# Engineering a nanobody against a DUF882 protein

The target was a DUF882 domain-containing protein from Hyphomicrobiales.

Target sequence: MAVIFTVSVPVLARADSAIEQVSFQPQVKGLRCLKAETVAMIRELVEKIGPIQITSTCGGRHARNSQHYKGKAIDFRPLATTPRKAAAVAKTLDAVGGVGSYSNGLVHVDVGDRQLAWYGIKRSNRRFAYNTRGR

Starting nanobody sequence: EVQLLESGGGLVQPGGSLRLSCAASGRTSSIHRMAWFRQAPGKERELVSEITLNGATDYADSVKGRFTISRDNSKNTLYLQMNSLKPEDTAVYYCNAISISGPLSDDYWGQGTLVTVSS

Co-folded model of the target and the binder:
């Protein structure tokens, strides 16, 4: 049985609408819980790195005082570039505080007050849930 | 609505090679990213390599220079060429695809194919 890959033209026609470049895993309820500054940061991010899949906004289990609970963070997978390149670009954005990347390909970005960067080997690690540091 | 089927796993000696395949079927036109993940016993699933619609690739540091991801769009098939295999590469390898439909994006996973590198 032959399977034909049909590669659609990338959504270049929608490149000017940053919100249309954002998609969500089914458990994510969209952007409504996020603060306006977080949404503005996401718009700037996707303008630079292209489409993303958001895997977490305000819900789920995170460290105490997590920026996620404050509506100031997302976890995402970049769709048009690599996690390493996406994290590097995120660090250049004035609004961005914390940037984390993980061995499972997720990237965390927030608009918190502290500029931090880290690499995690696994997200379910209890130590990781308490700390933001490069490892 | 997207089905992924891996093949090509097996038992191989250190230094050997394998080529994994992942055949995609169903609504494949909505696929925006494909990847290989692996999970060794007792470890978290980790990203091994990925390829975007535009052909950009990335690799875990542990496999750079030894593994090559590629995609044959005419056959809806993702490949992973694995060379210079090491016992540490022993794992179940999973094909992953991200499909976008409007505001939703879904992850699809294959059943996995076992690679055993035995010294």
């Amino acid at each position: 049985m032959a399977v034909i890959f049909t590669v659609s033209v990338p959504v270049l026609a929608r490149a000017d609408s940053a919100i249309e470049q954002v998609s969500f895993q089914p458990q994510v309820k969209g952007l409504r819980c996020l603060k306006a500054e977080t949404v503005a940061m996401i718009r700037e991010l996707v303008e630079k790195i292209g489409p993303i899949q958001i895997t977490s906004t305000c819900g789920g289990r995170h460290a105490r005082n997590s920026q996620h609970y404050k509506g100031k963070a997302i976890d995402f997978r970049p769709l048009a570039t690599t996690p390493r390149k996406a994290a590097a670009v995120a660090k250049t954005l004035d609004a961005v505080g914390g940037v984390g990347s993980y061995s499972n390909g997720l990237v965390h970005v927030d608009v918190g007050d502290r500029q931090l960067a880290w690499y995690g080997i696994k997200r379910s690690n209890r130590r990781f849930a308490y700390n933001t540091r490069g490892r | 609505e997207v089905q992924l089927l891996e093949s090509g796993g097996g038992l191989v000696q250190p230094g050997g090679s394998l080529r994994l395949s992942c055949a995609a079927s169903g609504r494949t036109s909505s696929i925006h990213r494909m990847a290989w993940f692996r999970q060794a016993p007792g470890k978290e699933r980790e990203l091994v390599s990925e390829i975007t619609l535009n052909g950009a690739t990335d690799y875990a540091d542990s496999v750079k220079g030894r593994f090559t991801i590629s995609r044959d769009n005419s056959k809806n098939t993702l490949y992973l060429q694995m060379n210079s295999l090491k016992p540490e590469d022993t794992a179940v390898y999973y094909c992953n695809a991200i499909s976008i439909s409007g505001p939703l994006s879904d992850d699809y996973w294959g059943q996995g194919t076992l690679v055993t590198v035995s010294s």

All structures and binding effects described here were computed rather than measured.

## CDR2 and the base of CDR3

The first candidate carried N54G (numbered sequentially along the chain, not by an antibody scheme), and the model said that it greatly weakened the interface. Binder N54, in CDR2, had no steady contact with the target, yet with glycine there the nanobody could not be placed reliably. The contacts did not explain this, although glycine may have loosened the loop. The starting design remained the parent.

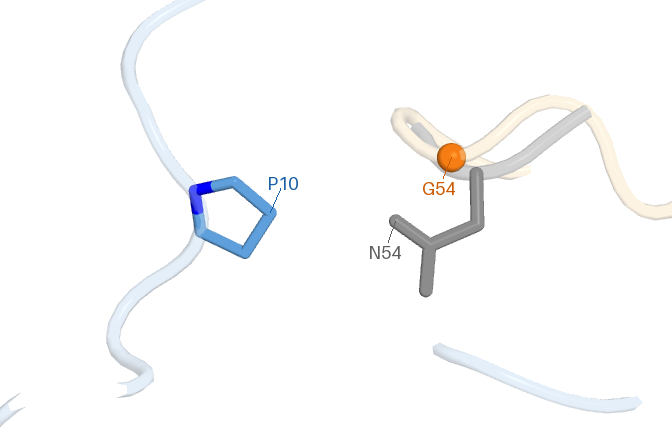
N54G overlaid on the parent's pose, with the old residue in gray, the new one in orange and target P10 in blue. Here and below, any dashes link polar atoms that lie close in one sampled model; the text follows the consensus of the predictions, so the two can differ.

Next came I98L. Relative to the parent, predicted affinity was sharply lowered, and the mutation was dropped. Binder I98, in CDR3, had rested against target Q53, R77 and L79, whereas the leucine candidate had no dependable binding mode. The two side chains are equal in size but branch at different carbons, which suggested that shape mattered here.

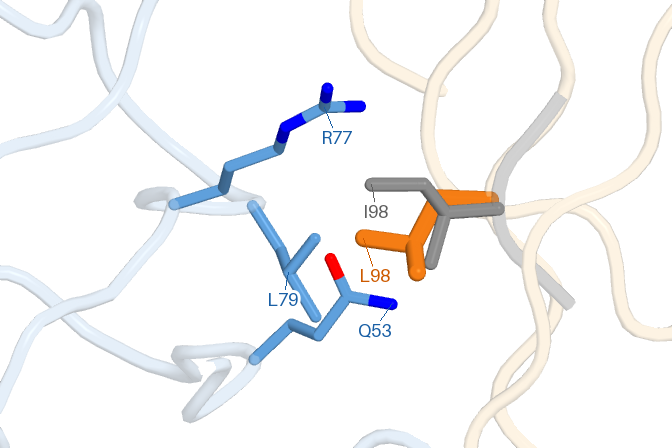
I98L overlaid on the parent's pose, with target Q53, R77 and L79.

## CDR3 along the target strand

With T52V+L104I+S105V, predicted binding suffered badly, and the parent was kept. Binder S105 had hydrogen-bonded to target S23 and Q53 and paired with the backbone of target F24. Binder T52 had lain against target A80, while binder L104 only grazed the surface. No convincing complex emerged. Valine lacks serine's hydroxyl, making S105V a plausible cause, though it was not tested alone.

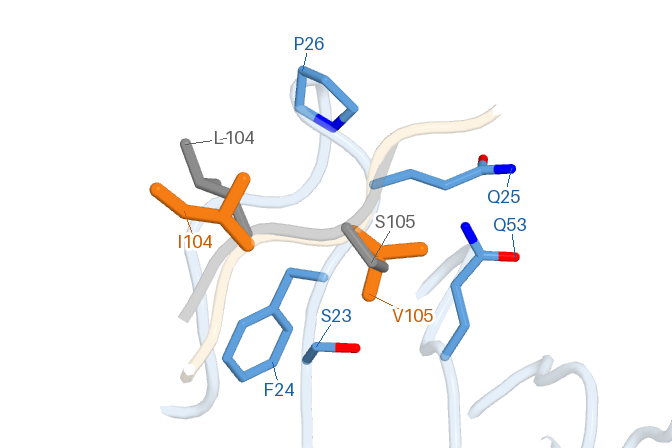
S105V and L104I overlaid on the parent's pose, with target S23, F24, Q25, P26 and Q53.

Taken as a set, M34W+P103Y+D107N appeared in the model to disfavor binding strongly, and it was discarded. Binder D107 had formed hydrogen bonds to target Q25 and Q53 and a salt bridge with target R77, which neutral asparagine cannot reproduce. Binder P103 had paired with the backbone of target F24. Binder M34 had no steady contact, but tryptophan there might have strained the fold. The new pose was too uncertain to distinguish these possible effects.

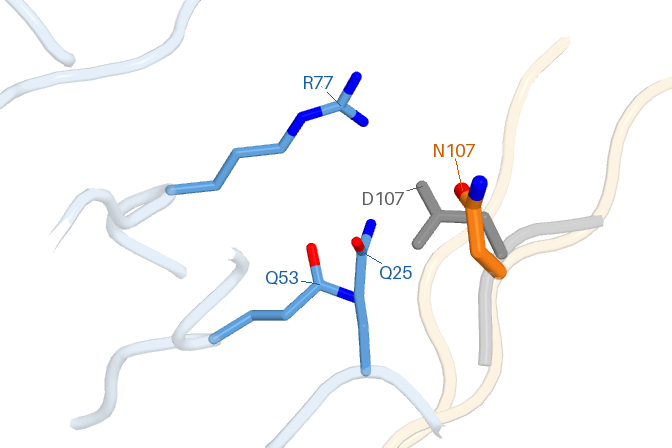
D107N overlaid on the parent's pose, with target Q25, Q53 and R77.

## CDR1 and the rim of the interface

Once S29F was made, the predicted interaction was strengthened, and this candidate became the parent. Neither serine nor phenylalanine at this CDR1 position touched the target steadily, so direct contacts did not account for the gain. The pose shifted, however, which hinted at an indirect effect through the shape of the loop.

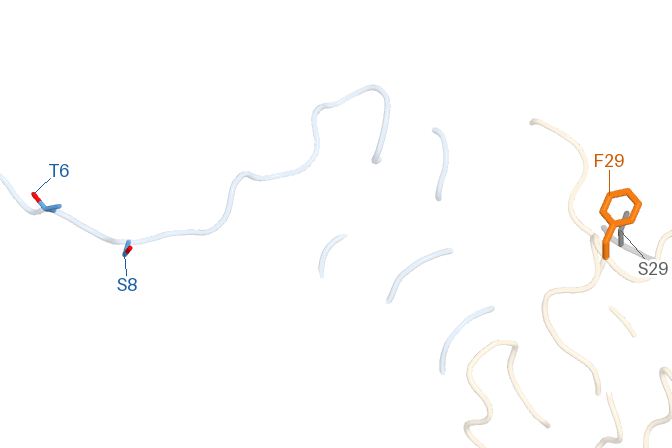
S29F in the binder, shown with target T6 and S8.

The model said that P103R strengthened the interface. Arginine kept the backbone hydrogen bond that proline had made with target F24, added hydrogen bonds to the backbone of target I19 and V22, and packed against target I19 and F24. Binder L104 also settled onto target P26. Arginine's long, donor-rich side chain probably suited the exposed carbonyls where a target helix gave way to a strand. P103R was carried forward.

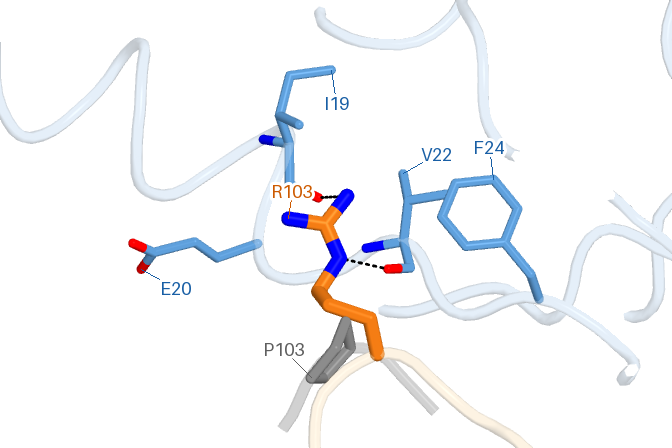
P103R in the binder, shown with target I19, E20, V22 and F24.

The next candidate was S30G+A56I+I100V+L104R. Its computed affinity was raised relative to the parent, and all four mutations were retained. In the binder, position 30 stayed out of contact, I56 began to brush target A80 and T82, V100 touched target L79 more lightly than isoleucine had, and R104 lay against target P26 as leucine had.

Elsewhere, binder D107 regained its salt bridge with target R77, while binder R33 stopped packing against that arginine and binder S105 lost a backbone hydrogen bond to target Q53. Better charge pairing may have helped, but no single mutation could be credited.

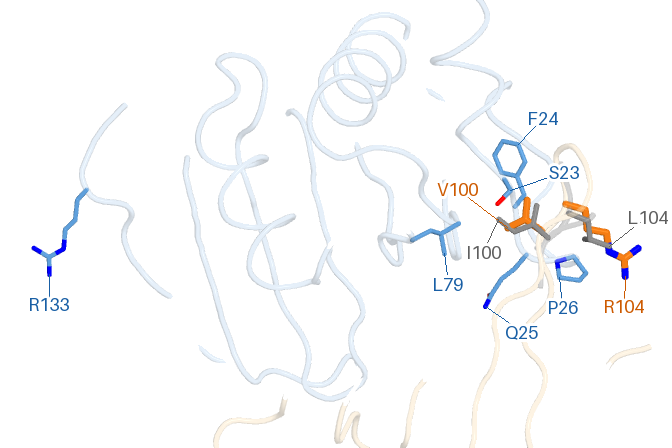
L104R and I100V in the binder, shown with target S23, F24, Q25, P26, L79 and R133.

As for H32A+E50D+L53S, predicted binding improved, and the set passed into the parent. Binder A32 packed against target L79, which histidine had only skimmed. The shorter binder D50 traded glutamate's packing on target P83 for glancing contact, and binder position 53 still had no steady partner. The backbone of binder Y59 gained a hydrogen bond to target R84. Smaller side chains may together have let the loops sit more snugly.

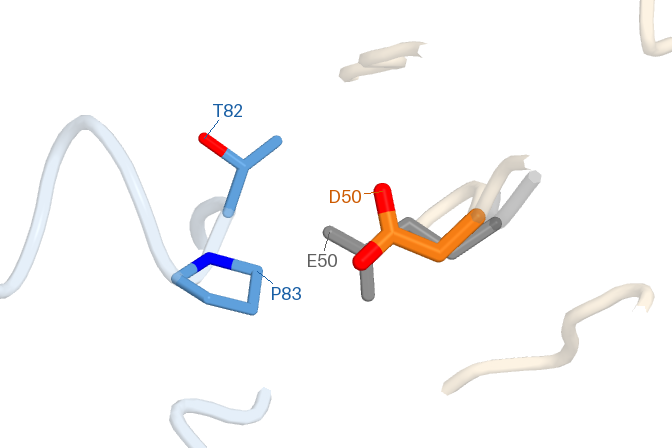
E50D in the binder, shown with target T82 and P83.

## The polar contacts of CDR3 and CDR2

Taken on its own, S105K appeared to disfavor modelled binding severely and was rejected. Serine had fitted against target Q53 while hydrogen-bonding to it, to target S23 and to the backbone of target F24. With lysine, the model found no trustworthy arrangement. A long, charged side chain probably could not fit where the two backbones ran so close together.

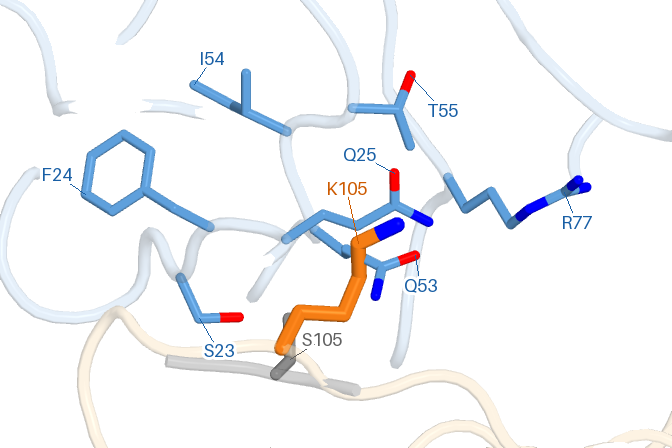
S105K overlaid on the parent's pose, with target residues including S23, F24, Q25 and Q53.

Once D58F+R103Y+D106F+D107H was introduced, the predicted interaction was badly undermined, and the parent stood. The set replaced the binder side chains that formed a salt bridge with target R84 (D58), reached the backbone of target I19 and V22 (R103), and hydrogen-bonded to target Q25 and Q53 (D107). Binder D106 had made only faint contact. The candidate had no reliable pose, plausibly because so much polar pairing was exchanged for rings at once.

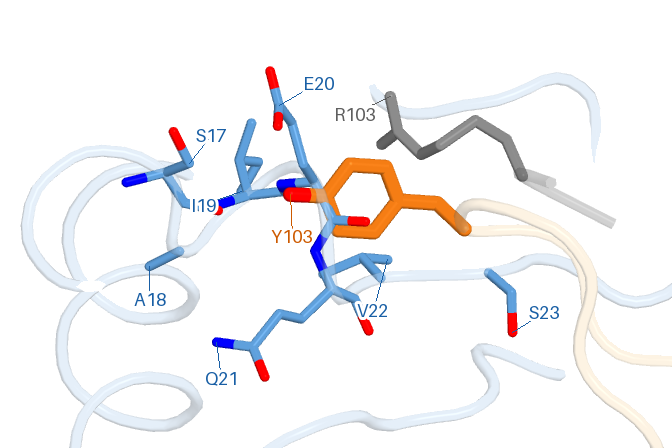
R103Y overlaid on the parent's pose, with target residues S17 through S23.

According to the model, A32F+D58N+Y59H+V100K weakened the interface, so it was not kept. Binder N58 still lay against target T82 but lost aspartate's salt bridge and packing with target R84, and binder H59 lost the backbone hydrogen bond to that arginine. Binder F32 stayed on target L79, and binder K100 pressed more closely on target S23, while binder T52 and I98 slipped off target T81 and R77, respectively. Reduced contact with target R84 was a possible cause, although the mutations were not separated.

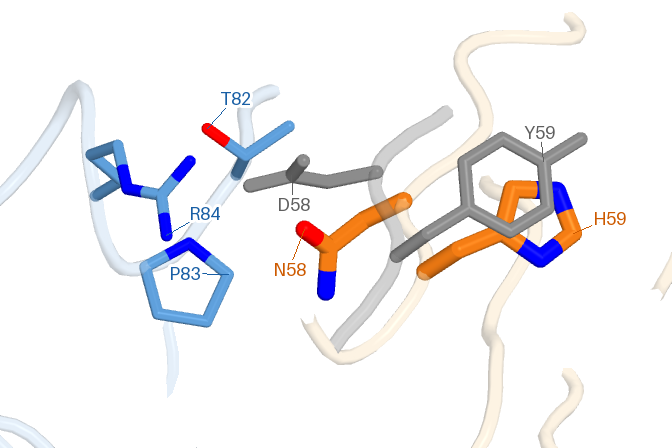
D58N and Y59H in the binder, shown with target T82, P83 and R84.

R104V was considered next. Predicted affinity was neither clearly raised nor lowered, and the parent kept its arginine. Valine packed on target P26 just as arginine had, although binder R103 lost its packing against target F24. Leucine, arginine and valine had now all made the proline contact, suggesting that it needed some hydrocarbon surface and no particular charge.

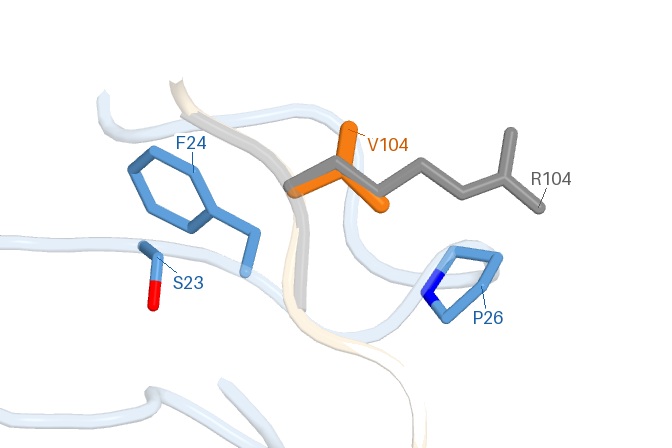
R104V in the binder, shown with target S23, F24 and P26.

In the case of D107K, computed binding suffered greatly, and aspartate was retained. The hydrogen bonds to target Q25 and Q53 disappeared, and lysine brought a positive charge close to target R77. Binder E46 also lost contact with target S103. Charge repulsion, together with the lost hydrogen bonds, was the likely explanation.

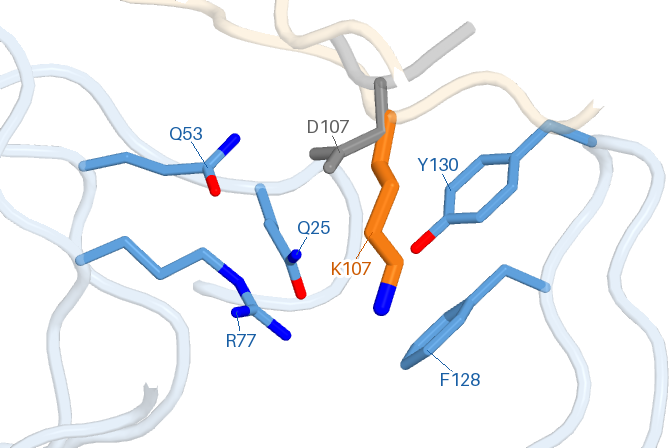
D107K in the binder, shown with target Q25, Q53, R77, F128 and Y130.

## The surface around target Q53, L79 and R84

Taken together, R33Y+T52I+T57I+S105K appeared to disfavor binding heavily in the prediction, and the set was abandoned. The nanobody adopted a different pose. Binder Y33 stayed on target L79 but hydrogen-bonded to target Q53, where arginine had bonded to the backbone of target P78. Binder I52 left target A80 and T81, and binder I57 lost a slight contact with target T82.

Binder K105 lay along target Q21, V22, S23 and P51, bonding to the V22 backbone in place of serine's partners. Since S105K alone had been very damaging, it may have sufficed to cause this result.

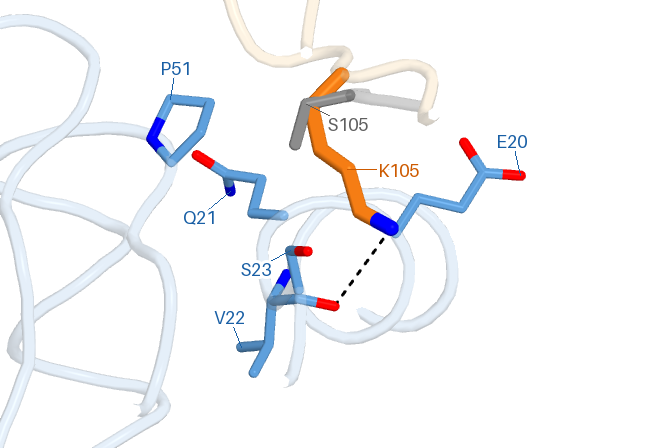
S105K with the parent overlaid on the new pose, shown with target E20, Q21, V22, S23 and P51.

Once A32V+D50T+D58Y was made, the predicted interaction was preserved at about the level of the parent, which stayed in place. Binder V32 kept the contact with target L79, and binder T50 lost aspartate's light touch. Binder Y58 gave up the salt bridge but spread across target T82, P83 and R84. Binder R33 and T52 lost packing on target L79 and T81, respectively, and binder Y59 lost its bond to target R84. The salt bridge at position 58 thus seemed dispensable in this setting, perhaps because the ring's packing compensated.

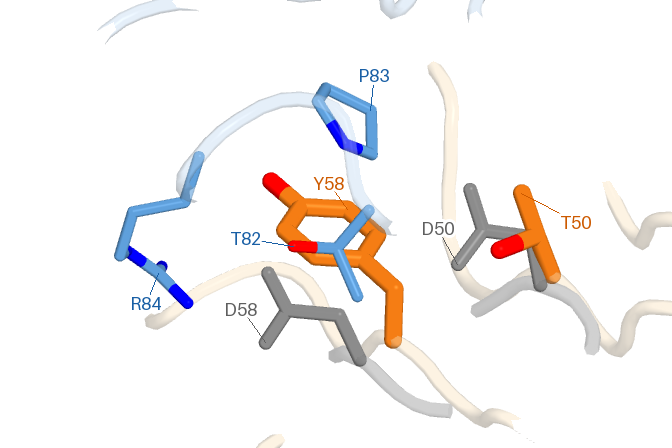
D58Y and D50T in the binder, shown with target T82, P83 and R84.

The model said that I98T left the interface about as strong as before, and the parent was unchanged. Threonine still packed on target L79 but no longer on target Q53 or R77, and binder R33 came to rest against R77. Threonine shares isoleucine's branch at the beta carbon, which leucine lacks. That shape may have mattered more than hydrophobicity, although I98L had been tested in an earlier parent.

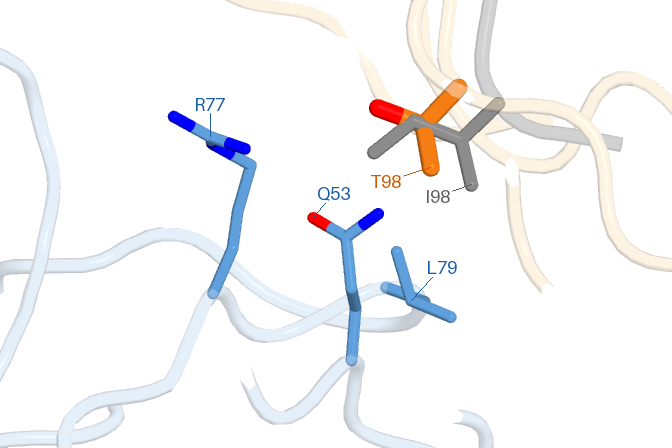
I98T in the binder, shown with target Q53, R77 and L79.

Another candidate carried S105D. Relative to the parent, expected affinity was steeply lowered, and serine stayed. Where serine had bonded to target S23, Q53 and the F24 backbone, aspartate yielded no well-defined complex. Since both charges had fared poorly here, the site seemed to call for a small, neutral group that could donate a hydrogen bond.

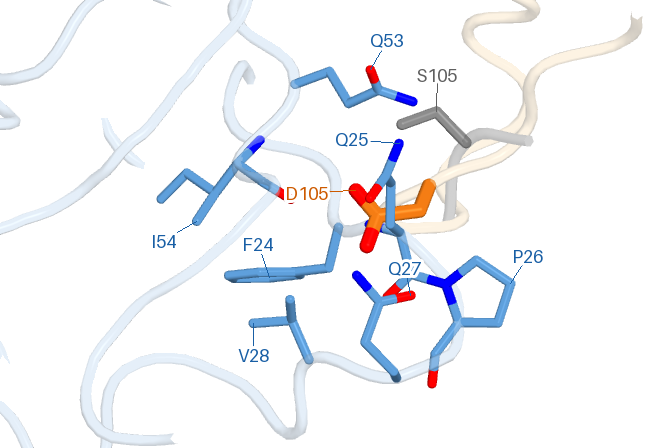
S105D overlaid on the parent's pose, with target residues including F24, Q25, P26 and Q53.

## The interface as a whole

The best design was S29F+S30G+H32A+E50D+L53S+A56I+I100V+P103R+L104R. It was predicted to bind far better than the starting nanobody, and its interface was modelled with confidence.

Final nanobody sequence: EVQLLESGGGLVQPGGSLRLSCAASGRTFGIARMAWFRQAPGKERELVSDITSNGITDYADSVKGRFTISRDNSKNTLYLQMNSLKPEDTAVYYCNAISVSGRRSDDYWGQGTLVTVSS

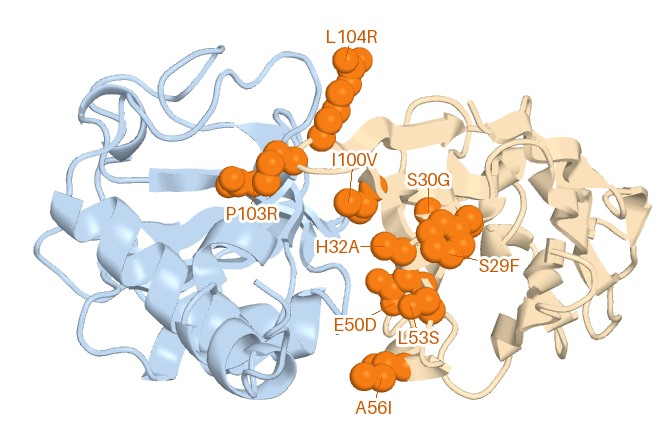
The final complex, with the target in pale blue, the binder in pale orange and the side chains that differ from the start as orange spheres.

The predictions favored a CDR3 that paired its backbone with target F24 and presented three particular side chains: arginine at 103 to reach the backbone of target I19 and V22, serine at 105 to bond with target S23 and Q53, and aspartate at 107 to bond with target Q25 and Q53 near the positive R77. Binder position 98 accepted the beta-branched isoleucine or threonine against target L79, and position 104 accepted arginine or valine against target P26.

Around this core, the favored design set binder A32 and R33 against target L79, and binder T52 against target A80 and T81. It met target R84 with binder D58, D61 and the Y59 backbone, though tyrosine at 58 was tolerated in one combination. Binder framework residues F37, E46 and L47 covered the target's S103 to G105 segment and were never varied. Binder F29 was favored despite having no steady contact.

In the binder, the predictions argued against lysine or aspartate at 105, lysine at 107, leucine at 98 and glycine at 54. They favored keeping the polar contacts of CDR3 intact while adding hydrogen bonds to the target backbone beside them.